# Fitting a nanobody to an alanine-rich, acid-edged surface

How can a binder grip a surface with so little to hold? This site on a bacterial cytokinin riboside 5'-monophosphate phosphoribohydrolase offered helices rich in alanine, whose methyl groups make small hydrophobic handles, alongside acidic side chains that are costly to bury without a partner. Structures and outcomes alike were computed, with each effect judged by a score and nothing measured in the lab.

Target sequence: MRRLAVYCGASMGADPAYAAAADALGAAIAERGIGLVYGGGRLGLMGVVADSALRHGGEAHGVIPQALVDLEAAHRGLTELHVVTTMHERKAKMTELCDAFVALPGGIGTLDELFEAWTWNALGYHAKPFALLDVGGFWRGLTGFLDTVAESGFMSGPRRAQLLYAEGVDEALDLLTDATARAERKVVL

Starting nanobody, numbered sequentially like the target: QVQLQESGGGLVQPGGSLRLSCAASGSFSRFSAMGWYRQDPGKGRELVALIFSLGDIYYAGSVKGRFTISRDNAKNTVYLEMSSLKPEDTAVYYCNAVETLRRRRPKSFWGQGTQVTVSS

The two are predicted to dock like this:
């Protein structure tokens, strides 16, 4: 796994554990030699993960719409900043740059990004793995509802199982690294 | 057990200044982050300022430019310098420290809080 896309909030949230998890994730991906791909912002958990990756000697690749640059939301210290026009282009470019995806706590934009990555996988546009990094039970309501979706017949059991789940940074990275390696072997065969 | 003790709260006029202190009972080296949160009665807890062990600092938009967070590792103390205080800054201020273990859930430690009241 060469690059990991991180979806996360543009705010810090109410629980100090969210920022601590973002900091730990940025440190861990940098120490493993994994490049960060993210939304390019300086605010909230986005800023925390990027600053942590850079401080630990890692690369940070941001993808941000011009409108957010104009609002002074862009991170200015990144290895590379891709400025795009639309949110559709942002999500597409992030998918292109990464080998896997992980979601930290976040809002509706984080959910949008995660579910698009999952839907594109389901449609065959990519074979890249994706995971939730749960912090303090933040994702339990969603995982419970996704079980309901599958049990109700709107998603197959194998499809539901594609969304990996971890409660620790190293656990998430180990799962995604193993899943990326399996996806690459299938392509070669 | 980690214990956090806040001090420095009180009553101040609009435009005034206060310095909050938070002393930890153990070495700061075990914490990945320390910060200040505030809460009005009946409302949720809001981040005010956050400092990471490697020096990255974040502020709430409402306090940026008026508040400064710092830490003194020799004294195991984190500070919040508050200036240009407004009535909206009235709240109980809580110190927080987070210990992040890569293979375990982060542990969060809270102080008991100190009241800041900005009133003419």
């Amino acid at each position: 796994m060469r690059r990991l896309a991180v979806y996360c909030g543009a705010s810090m949230g109410a629980d100090p554990a969210y920022a601590a998890a973002a900091d730990a994730l940025g440190a861990a991906i940098a120490e493993r030699g994994i490049g960060l791909v993210y939304g390019g912002g300086r605010l909230g958990l986005m800023g925390v993960v990027a600053d942590s990756a850079l401080r630990h000697g890692g690369e940070a690749h941001g993808v941000i719409p011009q409108a957010l640059v104009d609002l002074e939301a862009a991170h200015r210290g990144l290895t590379e900043l891709h400025v795009v026009t639309t949110m559709h282009e942002r999500k597409a470019k992030m998918t292109e740059l990464c080998d896997a995806f992980v979601a930290l706590p976040g809002g509706i934009g984080t959910l949008d990004e995660l579910f698009e990555a999952w839907t594109w996988n389901a449609l065959g546009y990519h074979a890249k793995p994706f995971a939730l990094l749960d912090v303090g039970g933040f994702w339990r309501g969603l995982t419970g509802f996704l079980d309901t979706v599958a049990e109700s017949g709107f998603m197959s059991g194998p499809r539901r199982a594609q969304l990996l789940y971890a409660e620790g940074v190293d656990e998430a990275l180990d799962l995604l690294t193993d899943a990326t390696a399996r996806a690459e072997r299938k392509v070669v065969l | 057990q980690v214990q956090l003790q806040e001090s420095g709260g009180g009553l101040v006029q609009p435009g005034g200044s206060l310095r909050l202190s938070c002393a930890a009972s153990g070495s700061f080296s075990r914490f990945s982050a320390m910060g200040w949160y505030r809460q009005d009665p009946g409302k949720g807890r809001e981040l005010v300022a956050l400092i990471f062990s490697l020096g990255d600092i974040y502020y709430a938009g409402s306090v940026k430019g008026r508040f400064t967070i710092s830490r003194d590792n020799a004294k195991n103390t984190v500070y919040l310098e508050m200036s240009s205080l407004k009535p909206e800054d009235t709240a109980v201020y809580y110190c927080n420290a987070v210990e992040t273990l890569r293979r375990r859930r982060p542990k969060s430690f809270w102080g008991q809080g100190t009241q800041v009241t900005v009133s003419s």

In the starting model, the binder's Tyr37, Asn96, Val98 and Trp110 gathered around target Pro16. CDR2 lay against target Ala19, Asp23 and the helix bearing Asp51 and Arg55, while CDR3 reached toward Glu31 and Asp170. Each variant was made from the best design so far and compared with it.

## R103I

Replacing Arg103 in CDR3 with isoleucine was predicted to impair binding. The arginine had only grazed target Asp170 and Asp174, and the variant could not be placed reliably. A branched hydrophobic residue may have suited neither the acidic surroundings nor the shape of the loop.

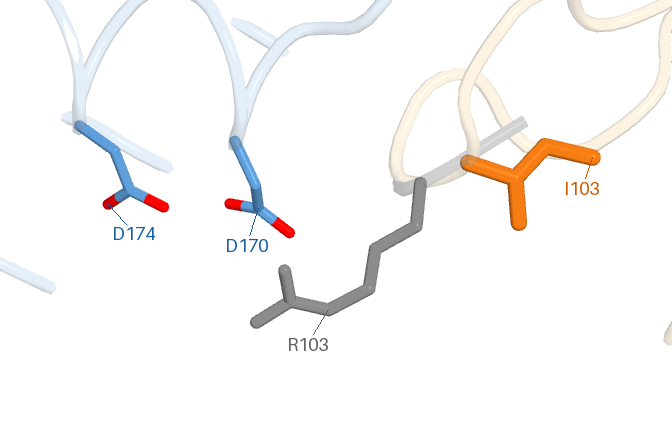
R103I near target Asp170 and Asp174, with the old side chain gray, the new one orange and target residues blue. The close-ups each come from a single predicted structure, whose polar contacts are dashed; some don't hold up in repeat predictions, and the text doesn't count them.

## Y58M

The CDR2 substitution Y58M was far inferior by the score. Tyr58 had rested against target Met12, Gly47 and Val48 and hydrogen-bonded to Asp51. No dependable pose emerged for the variant, but methionine has neither a flat ring nor a hydroxyl, so it probably could not fill this double role.

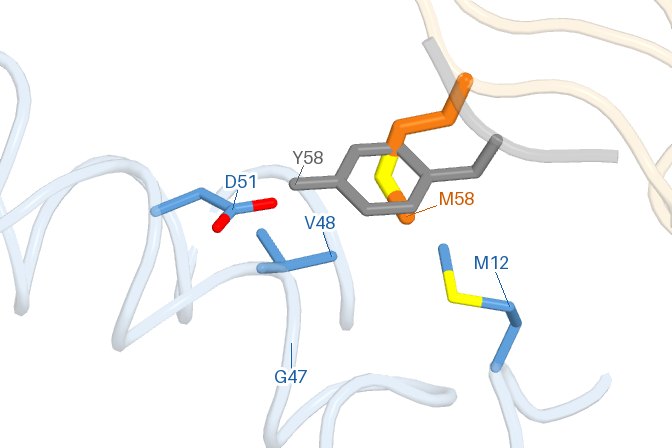
Y58M beside target Met12, Gly47, Val48 and Asp51.

## R102K

With R102K in CDR3, predicted binding was essentially unchanged, and arginine stayed. Arg102 had touched target Ala28 and formed salt bridges with Glu31 and Asp170, whereas lysine found no lasting partner. Elsewhere, binder Arg103 gained backbone hydrogen bonds with target Val169 and Asp170, which may have offset the loss.

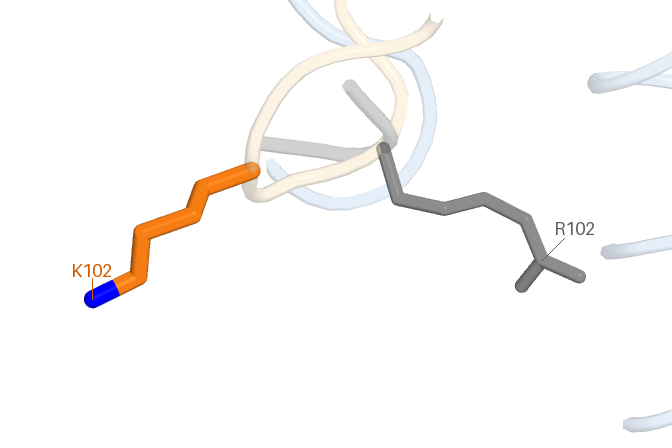
R102K, with the old binder laid onto the new pose and no target residue near enough to draw.

## T100M

T100M, also in CDR3, scored about level and was not kept. Threonine had scarcely reached target Ala20 and Ala24, while methionine settled against both and against Ala21. Any benefit may have been cancelled as binder Asp56 came close to the like-charged target Asp23.

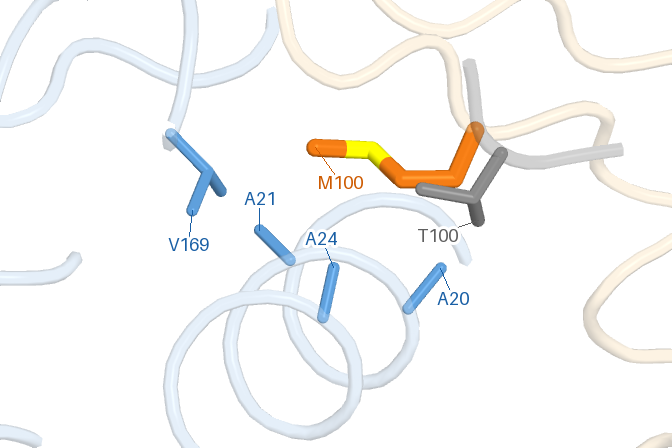
T100M with target Ala20, Ala21, Ala24 and Val169.

## P106Y

Tyrosine in place of CDR3 Pro106 was predicted to impair binding severely. Proline had sat against target Ala17, and the variant gave no trustworthy pose to compare. Perhaps this loop could not accommodate the larger ring, or the hydroxyl lacked a partner among the alanines.

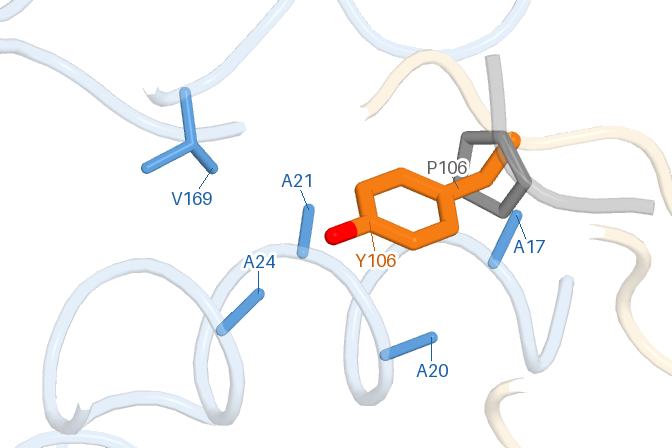
P106Y with target Ala17, Ala20, Ala21, Ala24 and Val169.

## R103G

R103G in CDR3 proved superior by the score and became the best design so far. Arginine's faint contact with target Asp170 and Asp174 gave way to a hydrogen bond between the backbones of Gly103 and target Val169. The pose shifted too: binder Tyr37 reached target Ala14, binder Arg104 engaged target Ala24, and binder Arg102 lost its salt bridge to Glu31. Glycine's conformational freedom plausibly let the loop lie closer to the target's main chain.

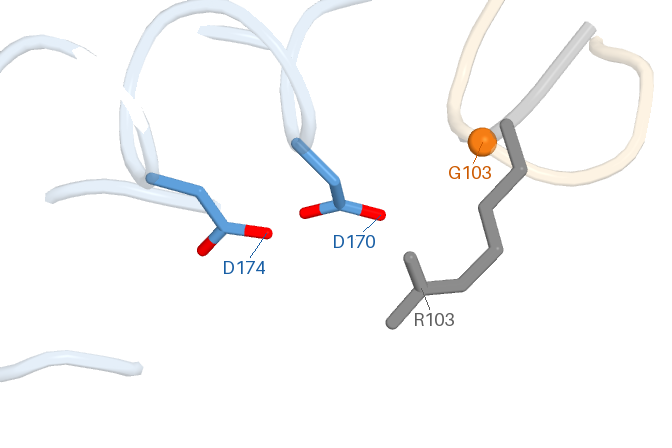
R103G near target Asp170 and Asp174.

## P106F

On the Gly103 background, P106F was predicted to improve binding and was carried forward. In the shifted CDR3, proline already met target Ala17, Ala20 and Ala21, and phenylalanine extended that coverage to Ala24. A nonpolar ring lying across methyl groups apparently outweighed losses elsewhere, including the hydrogen bond from binder Arg104 to Ala24. Tyrosine had been tried before the pose shifted, so its hydroxyl cannot be singled out as the difference.

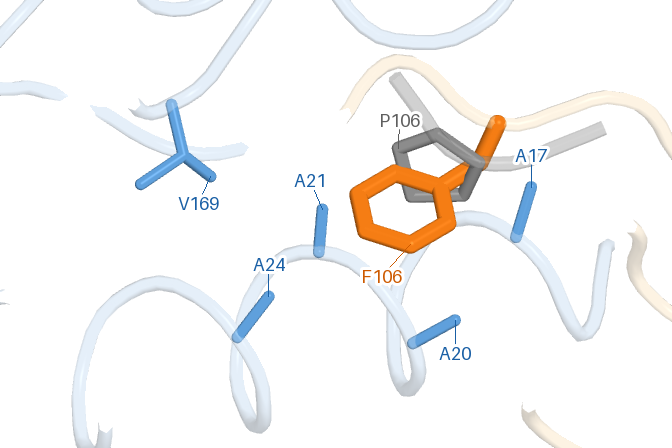
P106F with target Ala17, Ala20, Ala21, Ala24 and Val169.

## R104P

A large predicted impairment followed R104P in CDR3. By now Arg104 held the salt bridges to target Glu31 and Asp170 and leaned on Ala28 and Val169. Proline preserved the packing and backbone hydrogen bond with Val169 but gave up the rest. The lost charge pairing was the likely cost, and a new salt bridge from binder Arg105 to target Glu171 did not make up for it.

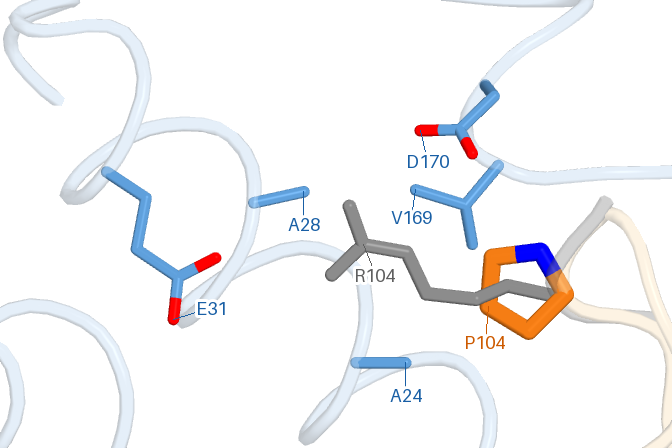
R104P among target Ala24, Ala28, Glu31, Val169 and Asp170.

## F106R

The CDR3 variant F106R was greatly inferior by the score. Phenylalanine had covered target Ala17, Ala20, Ala21 and Ala24, and with arginine the binder's placement became uncertain. Those methyl groups presumably offered nothing to compensate a charge taken out of water.

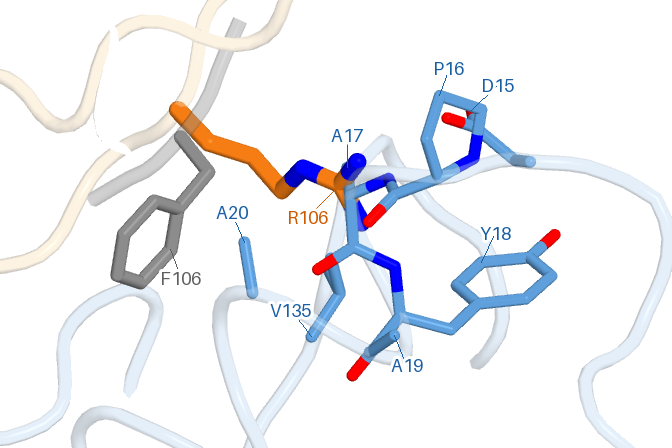
F106R laid onto the earlier design's pose, with target Asp15 through Ala20 and Val135.

## F106W

Tryptophan at the same position was predicted to impair binding sharply, so Phe106 remained. The larger ring left target Ala17, kept Ala20, Ala21 and Ala24, and reached Leu133, Val135, Gly168 and Val169. These broader contacts did not explain the result, although the indole may have been too bulky to fit without strain.

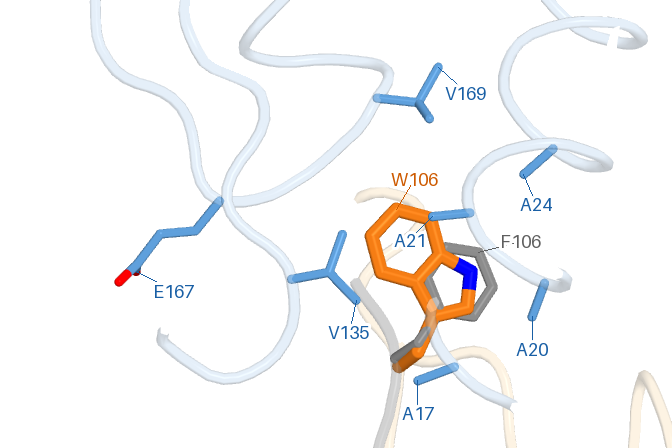
F106W with target Ala17, Ala20, Ala21, Ala24, Val135, Glu167 and Val169.

## G103M

G103M in CDR3 came out inferior by the score. Methionine retained glycine's backbone hydrogen bonds with target Val169 and Asp170 and added packing against Asp170 and Glu171, while binder Arg105 gained a salt bridge to target Glu167. No lost contact accounted for the decline. Reduced loop flexibility, or a greasy side chain among carboxylates, would fit both this result and the one for isoleucine.

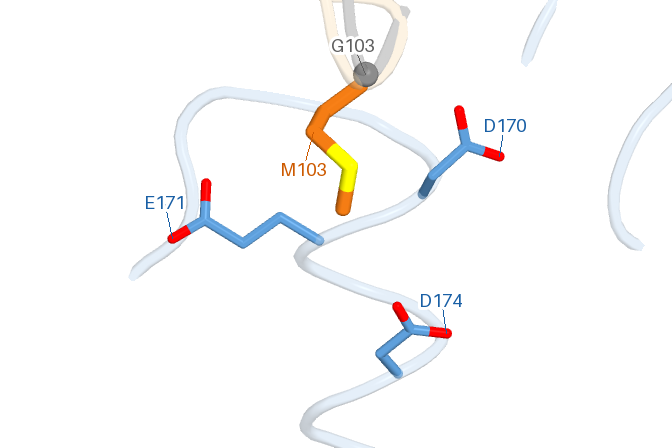
G103M near target Asp170, Glu171 and Asp174.

## L54H

Exchanging CDR2 Leu54 for histidine was predicted to improve binding, and this variant became the best design so far. Leucine had by then only brushed target Arg55. Histidine lay against both Asp23 and Arg55 and hydrogen-bonded to each. Its ring can both donate and accept a hydrogen bond, which probably suited a spot between an acid and a base.

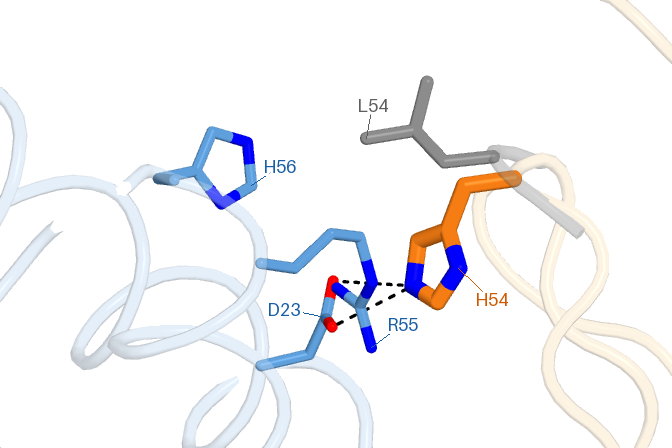
L54H with target Asp23, Arg55 and His56.

## A33L

A33L in CDR1 made no appreciable difference to the score and was left behind. Alanine had made no persistent contact, whereas leucine reached target Pro16 and Ala20. The contacts did not reveal why this added hydrophobic packing brought no gain.

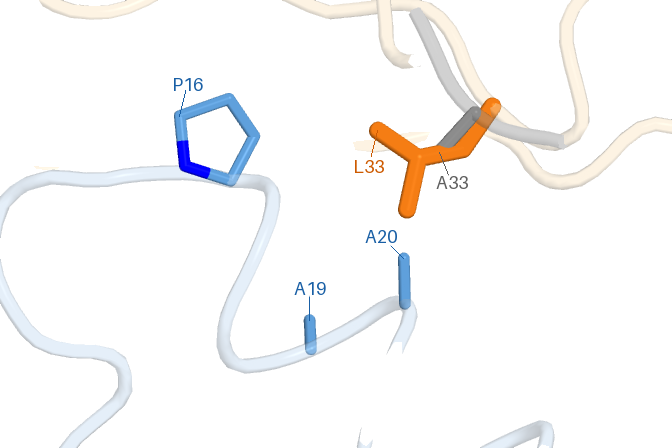
A33L beside target Pro16, Ala19 and Ala20.

## S32G

Predicted binding held steady with S32G in CDR1, and serine was retained. Ser32 had just skimmed target Ala20, and glycine made no stable contact. The position seemed to contribute little to the interface either way.

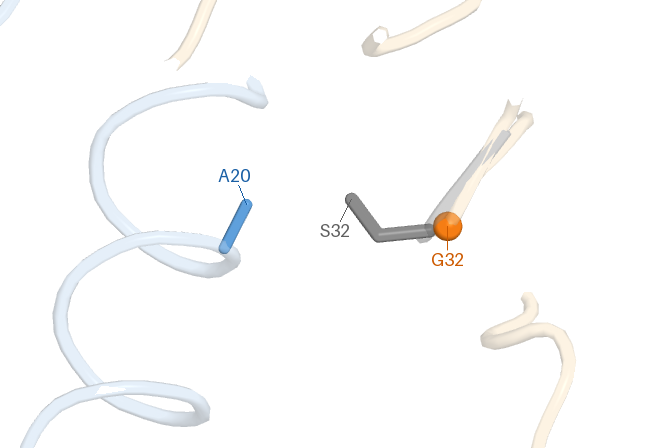
S32G near target Ala20.

## H54K

Lysine in place of CDR2 His54 was predicted to impair binding. Histidine's hydrogen bonds and packing with target Asp23 and Arg55 disappeared, leaving only a glancing contact with His56. Binder Tyr58 also lost its hydrogen bond to target Asp51. Lysine cannot accept a hydrogen bond through its charged amine, and Arg55 may have repelled it.

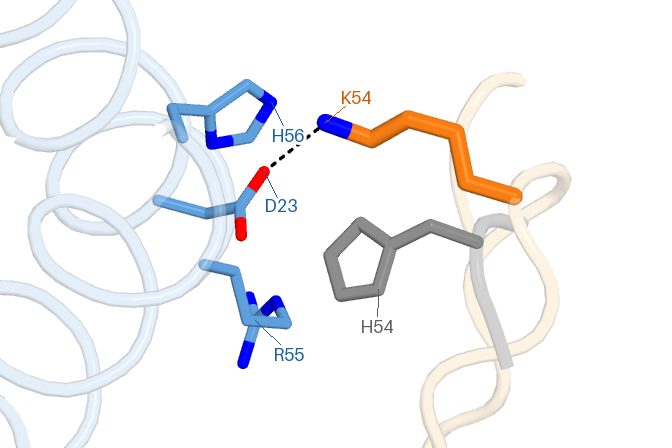
H54K with target Asp23, Arg55 and His56.

## L54H+R103G+P106F

The best design overall carried L54H+R103G+P106F. It was far superior to the starting nanobody by the score, and its interface was predicted with confidence.

Final sequence: QVQLQESGGGLVQPGGSLRLSCAASGSFSRFSAMGWYRQDPGKGRELVALIFSHGDIYYAGSVKGRFTISRDNAKNTVYLEMSSLKPEDTAVYYCNAVETLRGRRFKSFWGQGTQVTVSS

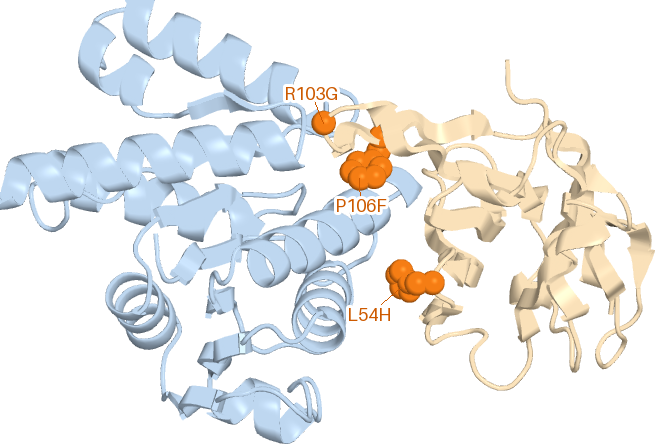
The final complex, with the target pale blue, the binder pale orange and the side chains that differ from the start as orange spheres.

## What this target wants from a binder

In CDR3, the predictions favored phenylalanine at position 106, over target Ala20, Ala21 and Ala24. They favored glycine at 103, whose backbone paired with target Val169 and Asp170, and arginine at 104 to meet Glu31 and Asp170. In CDR2 they favored rings able to hydrogen-bond: His54 between target Asp23 and Arg55, and Tyr58 against Met12, Val48 and Asp51. The binder's Tyr37, Asn96, Val98 and Trp110 still surrounded target Pro16, though no substitution tested them.

The changes to avoid, by these predictions, were charge or extra bulk at binder position 106, hydrophobic side chains at 103, lysine at 54, and the loss of Tyr58 or Arg104. Added packing at 33 or 100 earned nothing by itself. What the models favored was a close chemical match, with a nonpolar ring of the right size on the alanines and polar partners for the charges around them.